Side-chain changes in a minibinder against a CHAT domain-containing protein

The starting design is a 63-residue minibinder that lays two helices against a largely helical surface of a CHAT domain-containing protein from Pseudomonadota. All structures and binding effects described here are computed, and none is measured.

Target sequence: MFNGVRVFDTVLDGKNTRDMVSRNSADFWKPFCKSAGWNFNYERIHSLNDLKYFFSKKIKEDIIIFSGHGNENGFYFSNGDCLDKNTDTFIPEKNHGKVIIFSSCLIGNNECTSKALKAFFSAEALFSYRHLMSDRFCFLNESILLSSIEHKFNRGKNSFTENDFREFQTQTNFMKNMNEKHVKLHPMVMF

Starting binder: GLEQQLAERIQMLFDLLAAINAAEEANSSPAEIKRLLDRFTEVAIEIVAVLKEIRRIDEELGS

Computed backbone of the complex, before any changes:
């Protein structure tokens, strides 16, 4: 059963930030999740220690979205900490099996990074982006992805498969035109 | 049909993104930018609703 979304946002509100992915994430997710009838929680975090604190307690939502700055090496917190392949494994079993979405740039550009992050969370599935992304394209893409996941879970499916992801990519084919000069690839990758 | 409705809303969304970028470059008021961002969210909700209906109909036709 689809049990909602928790968003962890690690960007301070600021007019001059160049991290377009994390801008105003609660302003999008709150009304969207209300419209969809989904449980929704929003957490502002600033460090790896904050992440570990929240994950030390049972998180009821099935979907975790991380909104913040990313690059090929990992996901960055506002204090400068980085969640990357070198971060110690520390997710209690009570929070294994989540669907993890990195609403950030470039983490999917490096397969090694995304696989390490999947292992860190012991995730059912991990989604990340191979390219630089604007926040609004991320929000749209992720909202459609969540609807696709909900659809499968409400039909008694145990997981979201690679075939399910390919169907999603077909439905969102217009995303191939985002911020790409020379490569027409869908920006989202599933691990 | 629903596929045409989807295409129209995707185009509206791209037009809104262009308008938001232009408003930010012009240093438009925070209220004006928020109005455009709220409109973007409304269109995103509509796109998801159309996609849900397309999926529902495809299941009823049983392919």
């Amino acid at each position: 059963m689809f049990n909602g979304v928790r968003v962890f946002d690690t960007v301070l509100d600021g007019k001059n930030t160049r991290d377009m992915v994390s801008r105003n994430s609660a302003d999008f997710w709150k009304p969207f999740c209300k419209s969809a009838g989904w449980n929704f929680n929003y957490e502002r975090i600033h460090s790896l220690n904050d992440l570990k604190y929240f994950f030390s307690k049972k998180i009821k939502e099935d979907i975790i979205i991380f909104s913040g700055h990313g690059n090929e090496n990992g996901f960055y917190f506002s204090n400068g900490d980085c969640l990357d392949k070198n971060t110690d494994t520390f997710i209690p079993e009570k929070n294994h099996g989540k669907v993890i979405i990195f609403s950030s740039c470039l983490i999917g550009n490096n397969e090694c990074t995304s696989k390490a992050l999947k292992a860190f969370f012991s995730a059912e599935a991990l989604f990340s982006y191979r390219h630089l992304m604007s926040d609004r394209f991320c929000f749209l893409n992720e909202s459609i992805l969540l609807s696709s996941i909900e659809h499968k879970f409400n039909r008694g499916k145990n997981s979201f498969t690679e075939n399910d992801f390919r169907e999603f990519q077909t439905q969102t084919n217009f995303m191939k035109n985002m911020n790409e000069k020379h490569v027409k690839l869908h920006p989202m990758v599933m691990f | 049909g629903l596929e045409q409705q989807l295409a129209e809303r995707i185009q509206m969304l791209f037009d809104l993104l262009a308008a938001i970028n232009a408003a930010e470059e012009a240093n438009s008021s925070p209220a004006e930018i928020k109005r455009l961002l709220d409109r973007f969210t409304e269109v995103a909700i509509e796109i998801v609703a159309v996609l849900k209906e397309i999926r529902r109909i495809d299941e009823e036709l049983g392919s």

On the binder's first helix, I10, L13, F14 and L17 cover a patch formed by target R136, F137, L140 and F174. Along its second helix, L37, F40, T41, A44, I45, I47, V48 and L51 form a mostly nonpolar stripe over a surface that includes target F28, F32, L140 and I144. That helix ends in polar contacts: binder K52 pairs with target E150, while binder R55 and E59 engage the area around target H151.

Each trial alters the parent sequence, meaning the best design so far. Residues belong to the binder unless marked as the target's.

1. If we introduce F40Q+R55H, should we expect the binder to improve? No, expect a steep decline. In the parent sequence, F40 lies against target F28 and R136, and R55 hydrogen-bonds to target S147, S148 and Q171. The variant cannot be placed reliably, so its contacts are unknown. Losing an aromatic ring and a long hydrogen-bond donor may weaken two separate parts of the second helix's grip.

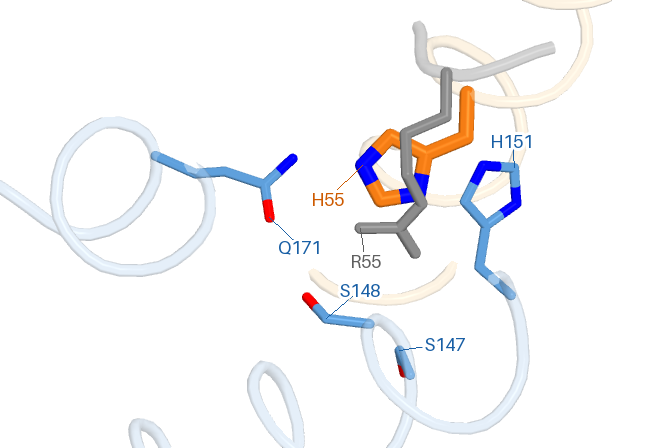
R55H is shown with target S147, S148, H151 and Q171, with the old side chain gray, the new one orange and target residues blue. The close-ups each come from a single predicted structure, whose polar contacts are dashed; the description keeps to bonds found in a majority of the models.

2. Can L37F+F40G be regarded as beneficial for engagement of the target? No, it is predicted to be detrimental. F37 keeps the leucine's contact with target R136 and adds target D27, F28 and F139. However, G40 holds none of the old ring's contacts, and I47 loses target L140. Glycine probably leaves a gap and loosens the helix, though its effect is not separated from that of F37.

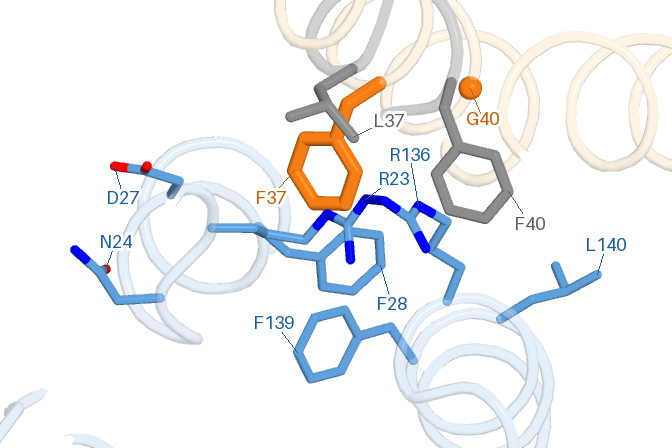
L37F+F40G is shown with target R23, N24, D27, F28, R136, F139 and L140.

3. How does the R55E+E59N variant compare with the parent sequence in predicted affinity? It falls far short. The changes replace the hydrogen-bonding R55 along with E59, which hydrogen-bonds to target H151 and forms a salt bridge with target R155. No dependable bound arrangement emerges. Reversing one charge and removing another plausibly spoils the match with this polar patch.

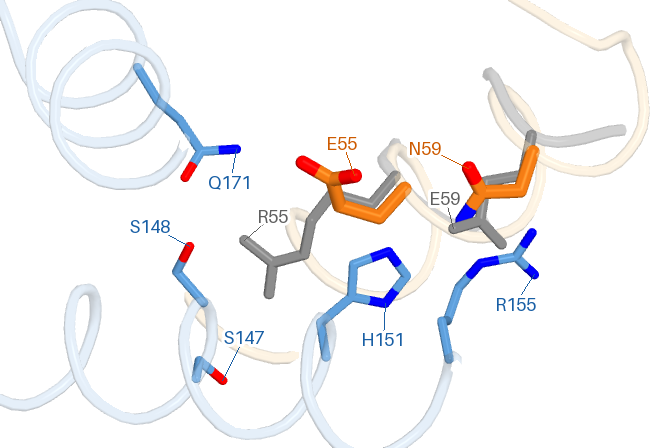
R55E+E59N is shown with target S147, S148, H151, R155 and Q171.

4. Would the binder bind better or worse after F40L+K52Y? Much worse, according to the prediction. Leucine offers less surface than the ring that meets target F28 and R136, and tyrosine cannot reproduce the salt bridge from K52 to target E150. Either loss could matter, but the variant's position is too uncertain to read new contacts.

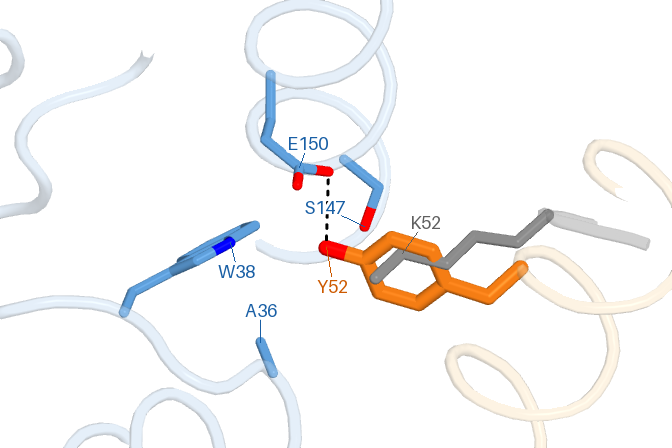
K52Y is shown with target A36, W38, S147 and E150.

5. What would you expect if L17M+L51A were applied to the binder? Expect roughly unchanged binding, so the parent sequence stays. On the first helix, M17 meets target R136 and F137 just as leucine does. On the second, A51 gives up packing against target I144 and Q171 and makes a backbone hydrogen bond to the latter. Both positions seem to have some latitude, unless the two effects cancel.

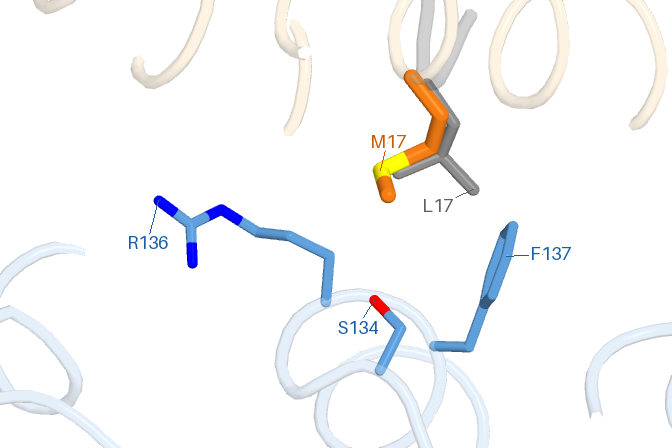
L17M is shown with target S134, R136 and F137.

6. Hypothetically, would R55N make this binder worse at binding the target or better? Worse, by prediction. N55 keeps a hydrogen bond to target Q171 but loses those to target S147 and S148, along with the packing against target S147 and H151. Asparagine is polar, yet apparently too short to span the patch as arginine does.

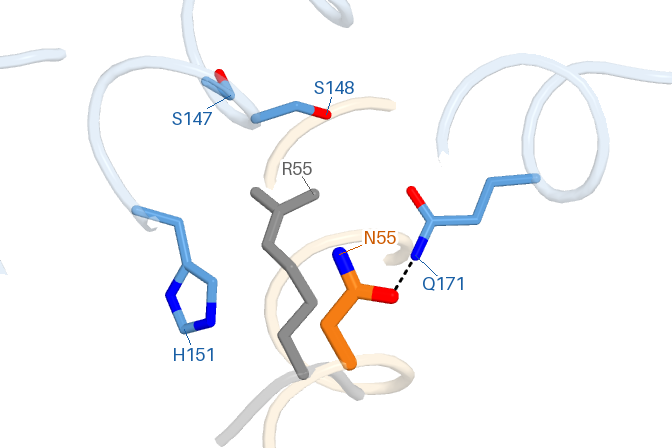
R55N is shown with target S147, S148, H151 and Q171.

7. If we introduce P30W+T41W, should we expect the binder to improve? No, expect a large decline. P30, early in the second helix, has no lasting target contact, whereas T41 sits against target F28 and P31. A bulky tryptophan may not fit where threonine does, but there is no trustworthy model of this complex to confirm crowding.

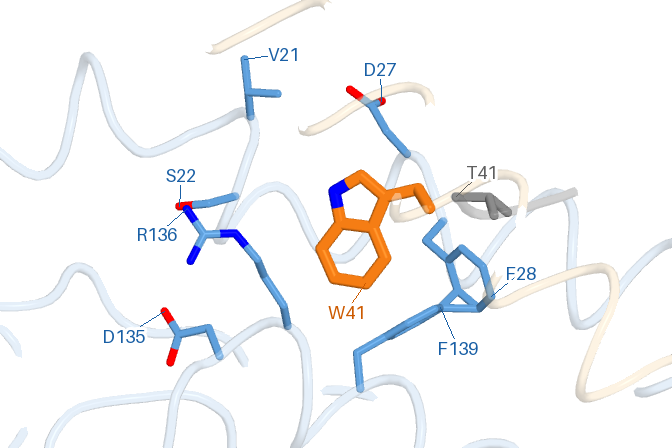
T41W is shown with target V21, S22, D27, F28, D135, R136 and F139.

8. Can P30R+I47L be regarded as beneficial for engagement of the target? Yes, it is predicted to be beneficial, and both changes enter the parent sequence. Neither proline nor arginine at position 30 holds a consistent contact, L47 meets target L140 as isoleucine does, and L51 loses its packing against target Q171. These contacts do not explain the gain. Both new residues generally suit helices well, which might contribute.

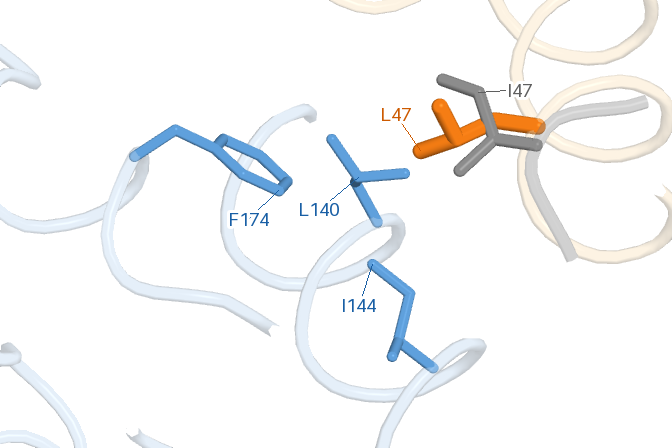
I47L is shown with target L140, I144 and F174.

9. How does the L37W+F40Y variant compare with the parent sequence in predicted affinity? It falls short. W37 retains target R136 and adds target S22. F40 touches target R136 and L140 in the current parent sequence, while Y40 stays against the arginine and hydrogen-bonds to its backbone but leaves the leucine. F14 also shifts from target F137 toward target N177 and M178. The larger side chains may disturb nonpolar packing more than their new contacts repay.

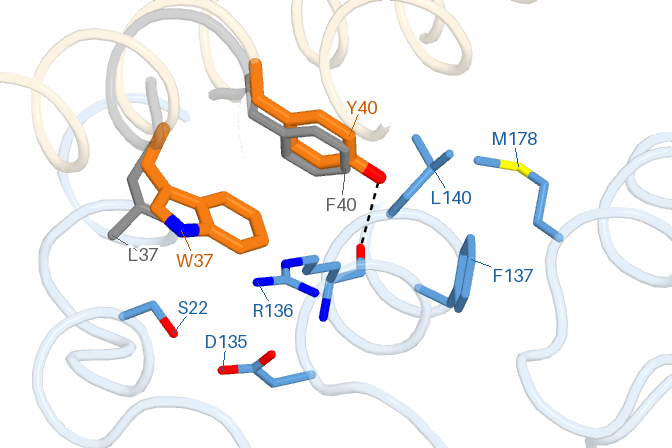
L37W+F40Y is shown with target S22, D135, R136, F137, L140 and M178.

10. Would the binder bind better or worse after L17V? Better, as modelled, and the change is carried forward. Valine keeps the leucine's contacts with target R136 and F137, while F14 gains target N177 and M178 and I20 gains target R136. The smaller side chain may let its neighbors on the first helix settle closer to the target.

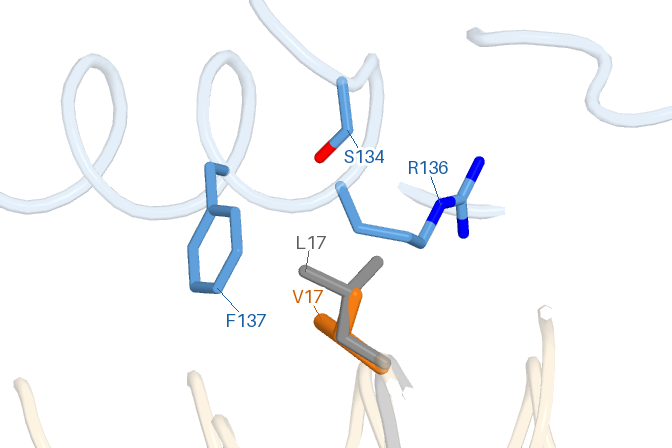
L17V is shown with target S134, R136 and F137.

11. What would you expect if R55N were applied to this updated parent sequence? Expect much weaker binding. Arginine's hydrogen bonds to target S147, S148 and Q171 give way to an asparagine that only grazes target H151 and Q171. F14 loses target N177, and a salt bridge gained between K52 and target E150 does not make up the difference. As in trial 6, reach or positive charge seems to matter here.

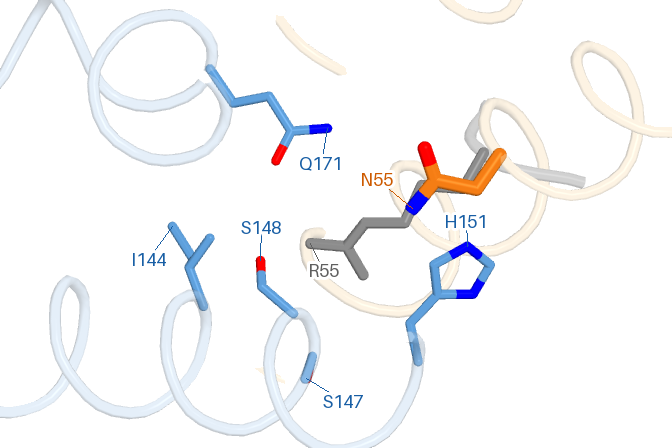
R55N is shown with target I144, S147, S148, H151 and Q171.

12. Hypothetically, would L6R+A44V make this binder worse at binding the target or better? Better, by prediction, and both changes join the parent sequence. L6 has no stable partner, whereas R6 reaches from the first helix to hydrogen-bond with the backbone of target Q171. A44 touches only target F28, but V44 also meets target F32 and L140, apparently filling a nonpolar hollow. Either change could supply the gain. Meanwhile, R55 trades its contacts with target S147 and S148 for a hydrogen bond to target H151.

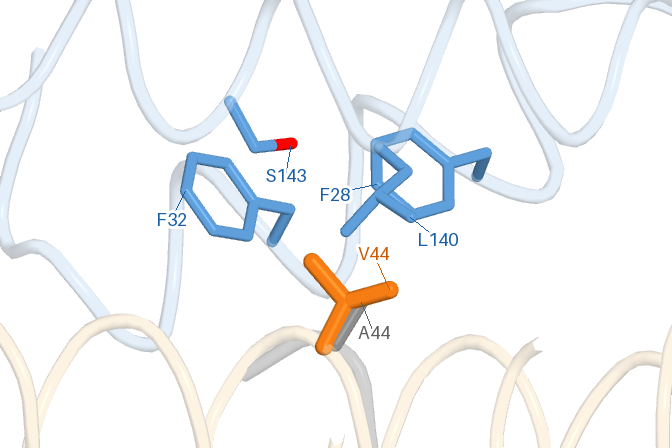
A44V is shown with target F28, F32, L140 and S143.

13. If we introduce F14H+L47F, should we expect the binder to improve? No, expect a decline. F14 nestles among target F137, F174, N177 and M178, whereas H14 merely brushes the methionine. F47 turns light contact with target L140 and I144 into fuller packing and adds target F174, while E24 loses a salt bridge with target R23. The more polar histidine probably suits its greasy surroundings poorly, although extra bulk at position 47 could also cost something.

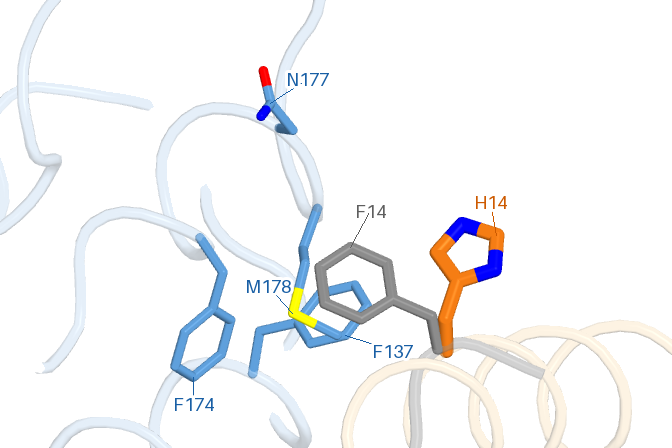
F14H is shown with target F137, F174, N177 and M178.

14. Can E59D be regarded as beneficial for engagement of the target? No, it is predicted to be inconsequential, and E59 stays. Aspartate preserves both the hydrogen bond to target H151 and the salt bridge with target R155, while R55 moves its hydrogen bonding from target H151 to target S147 and Q171. The acidic group seems to matter more than the length of its side chain.

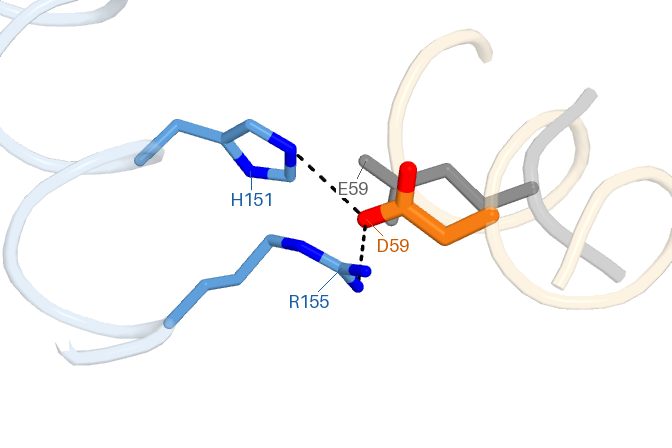
E59D is shown with target H151 and R155.

15. How does the R6A+F14K variant compare with the parent sequence in predicted affinity? It falls short. A6 loses the hydrogen bond to the backbone of target Q171, and K14 keeps target M178 but loses target F137, F174 and N177. The changes are not separated, but the result agrees with trial 13 in suggesting that this aromatic patch prefers a nonpolar ring at position 14.

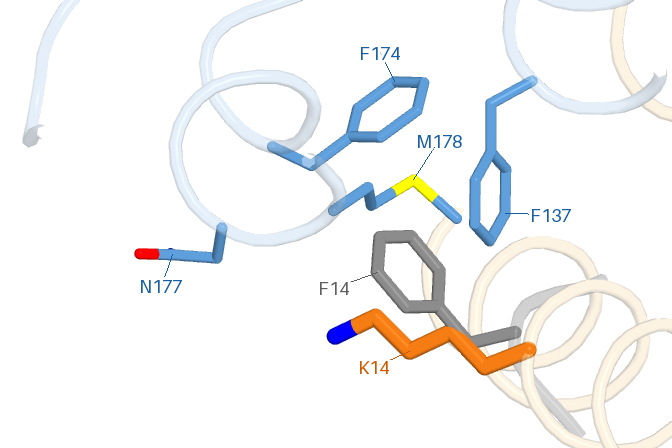
F14K is shown with target F137, F174, N177 and M178.

16. Would the binder bind better or worse after E24F+R30Y? Far worse, as computed. In the parent sequence, both positions face a target loop, where E24 forms a salt bridge with target R23 and R30 skims target M20 and V21. Phenylalanine cannot keep that charge pairing, and aromatic rings may suit this edge of the interface poorly. The variant has no reliable placement, so the cause remains open.

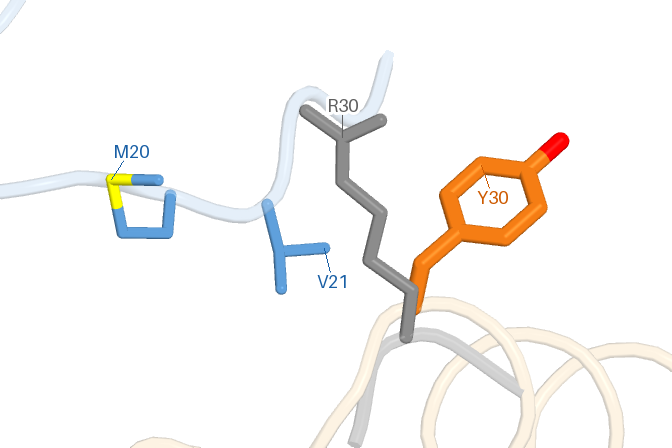
R30Y is shown with target M20 and V21, with the variant laid onto the parent sequence's pose.

17. What would you expect if R6L+L47I were applied to the binder? Expect weaker binding. Both positions return to their starting residues. L6 loses the hydrogen bond to the backbone of target Q171, and I47 rests against target L140, where leucine lightly touches target L140 and I144. Some contacts appear elsewhere, but F14 loses target F174 and N177. The result supports keeping R6 and L47 without showing which matters more.

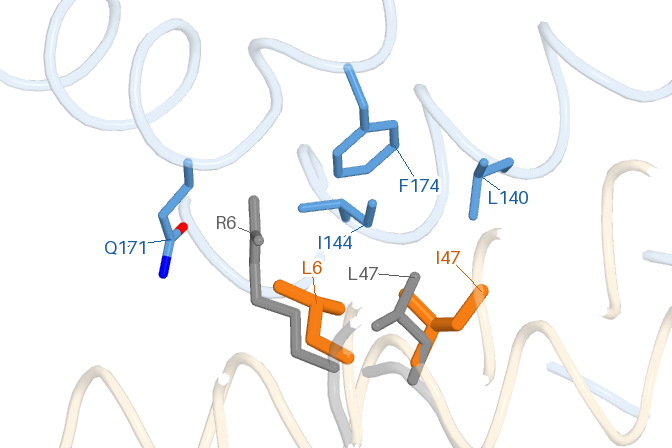
R6L+L47I is shown with target L140, I144, Q171 and F174.

The best design overall comes from trial 12 and carries L6R+L17V+P30R+A44V+I47L. It is predicted to bind far better than the starting design, and its interface is modelled with confidence.

Final binder: GLEQQRAERIQMLFDLVAAINAAEEANSSRAEIKRLLDRFTEVVIELVAVLKEIRRIDEELGS

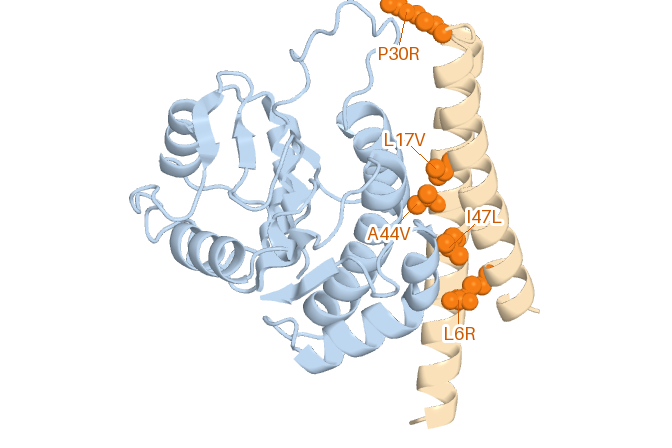
The whole final complex is shown with the target pale blue, the binder pale orange and the side chains that differ from the start as orange spheres.

For this target, the predictions favor a closely fitted nonpolar face over target F28, F32, F137, L140 and F174. Binder F14 and F40 supply the rings, supported by I10, L13, L37, T41, I45 and V48. Modest side chains suit the spaces between them. Valine at position 17 helps on its own, while V44 and L47 each belong to a favorable pair of changes.

Around that face, the predictions favor polar groups that reach their partners: arginine at position 55 near target H151, either acidic residue at 59 for target R155 and, less certainly, R6 for the backbone of target Q171 and E24 for target R23. They argue most directly against shortening R55 to asparagine. On the evidence of paired changes, they also discourage replacing F14 or F40, or putting large aromatic side chains at positions 24, 30, 37 and 41, even where these add contacts.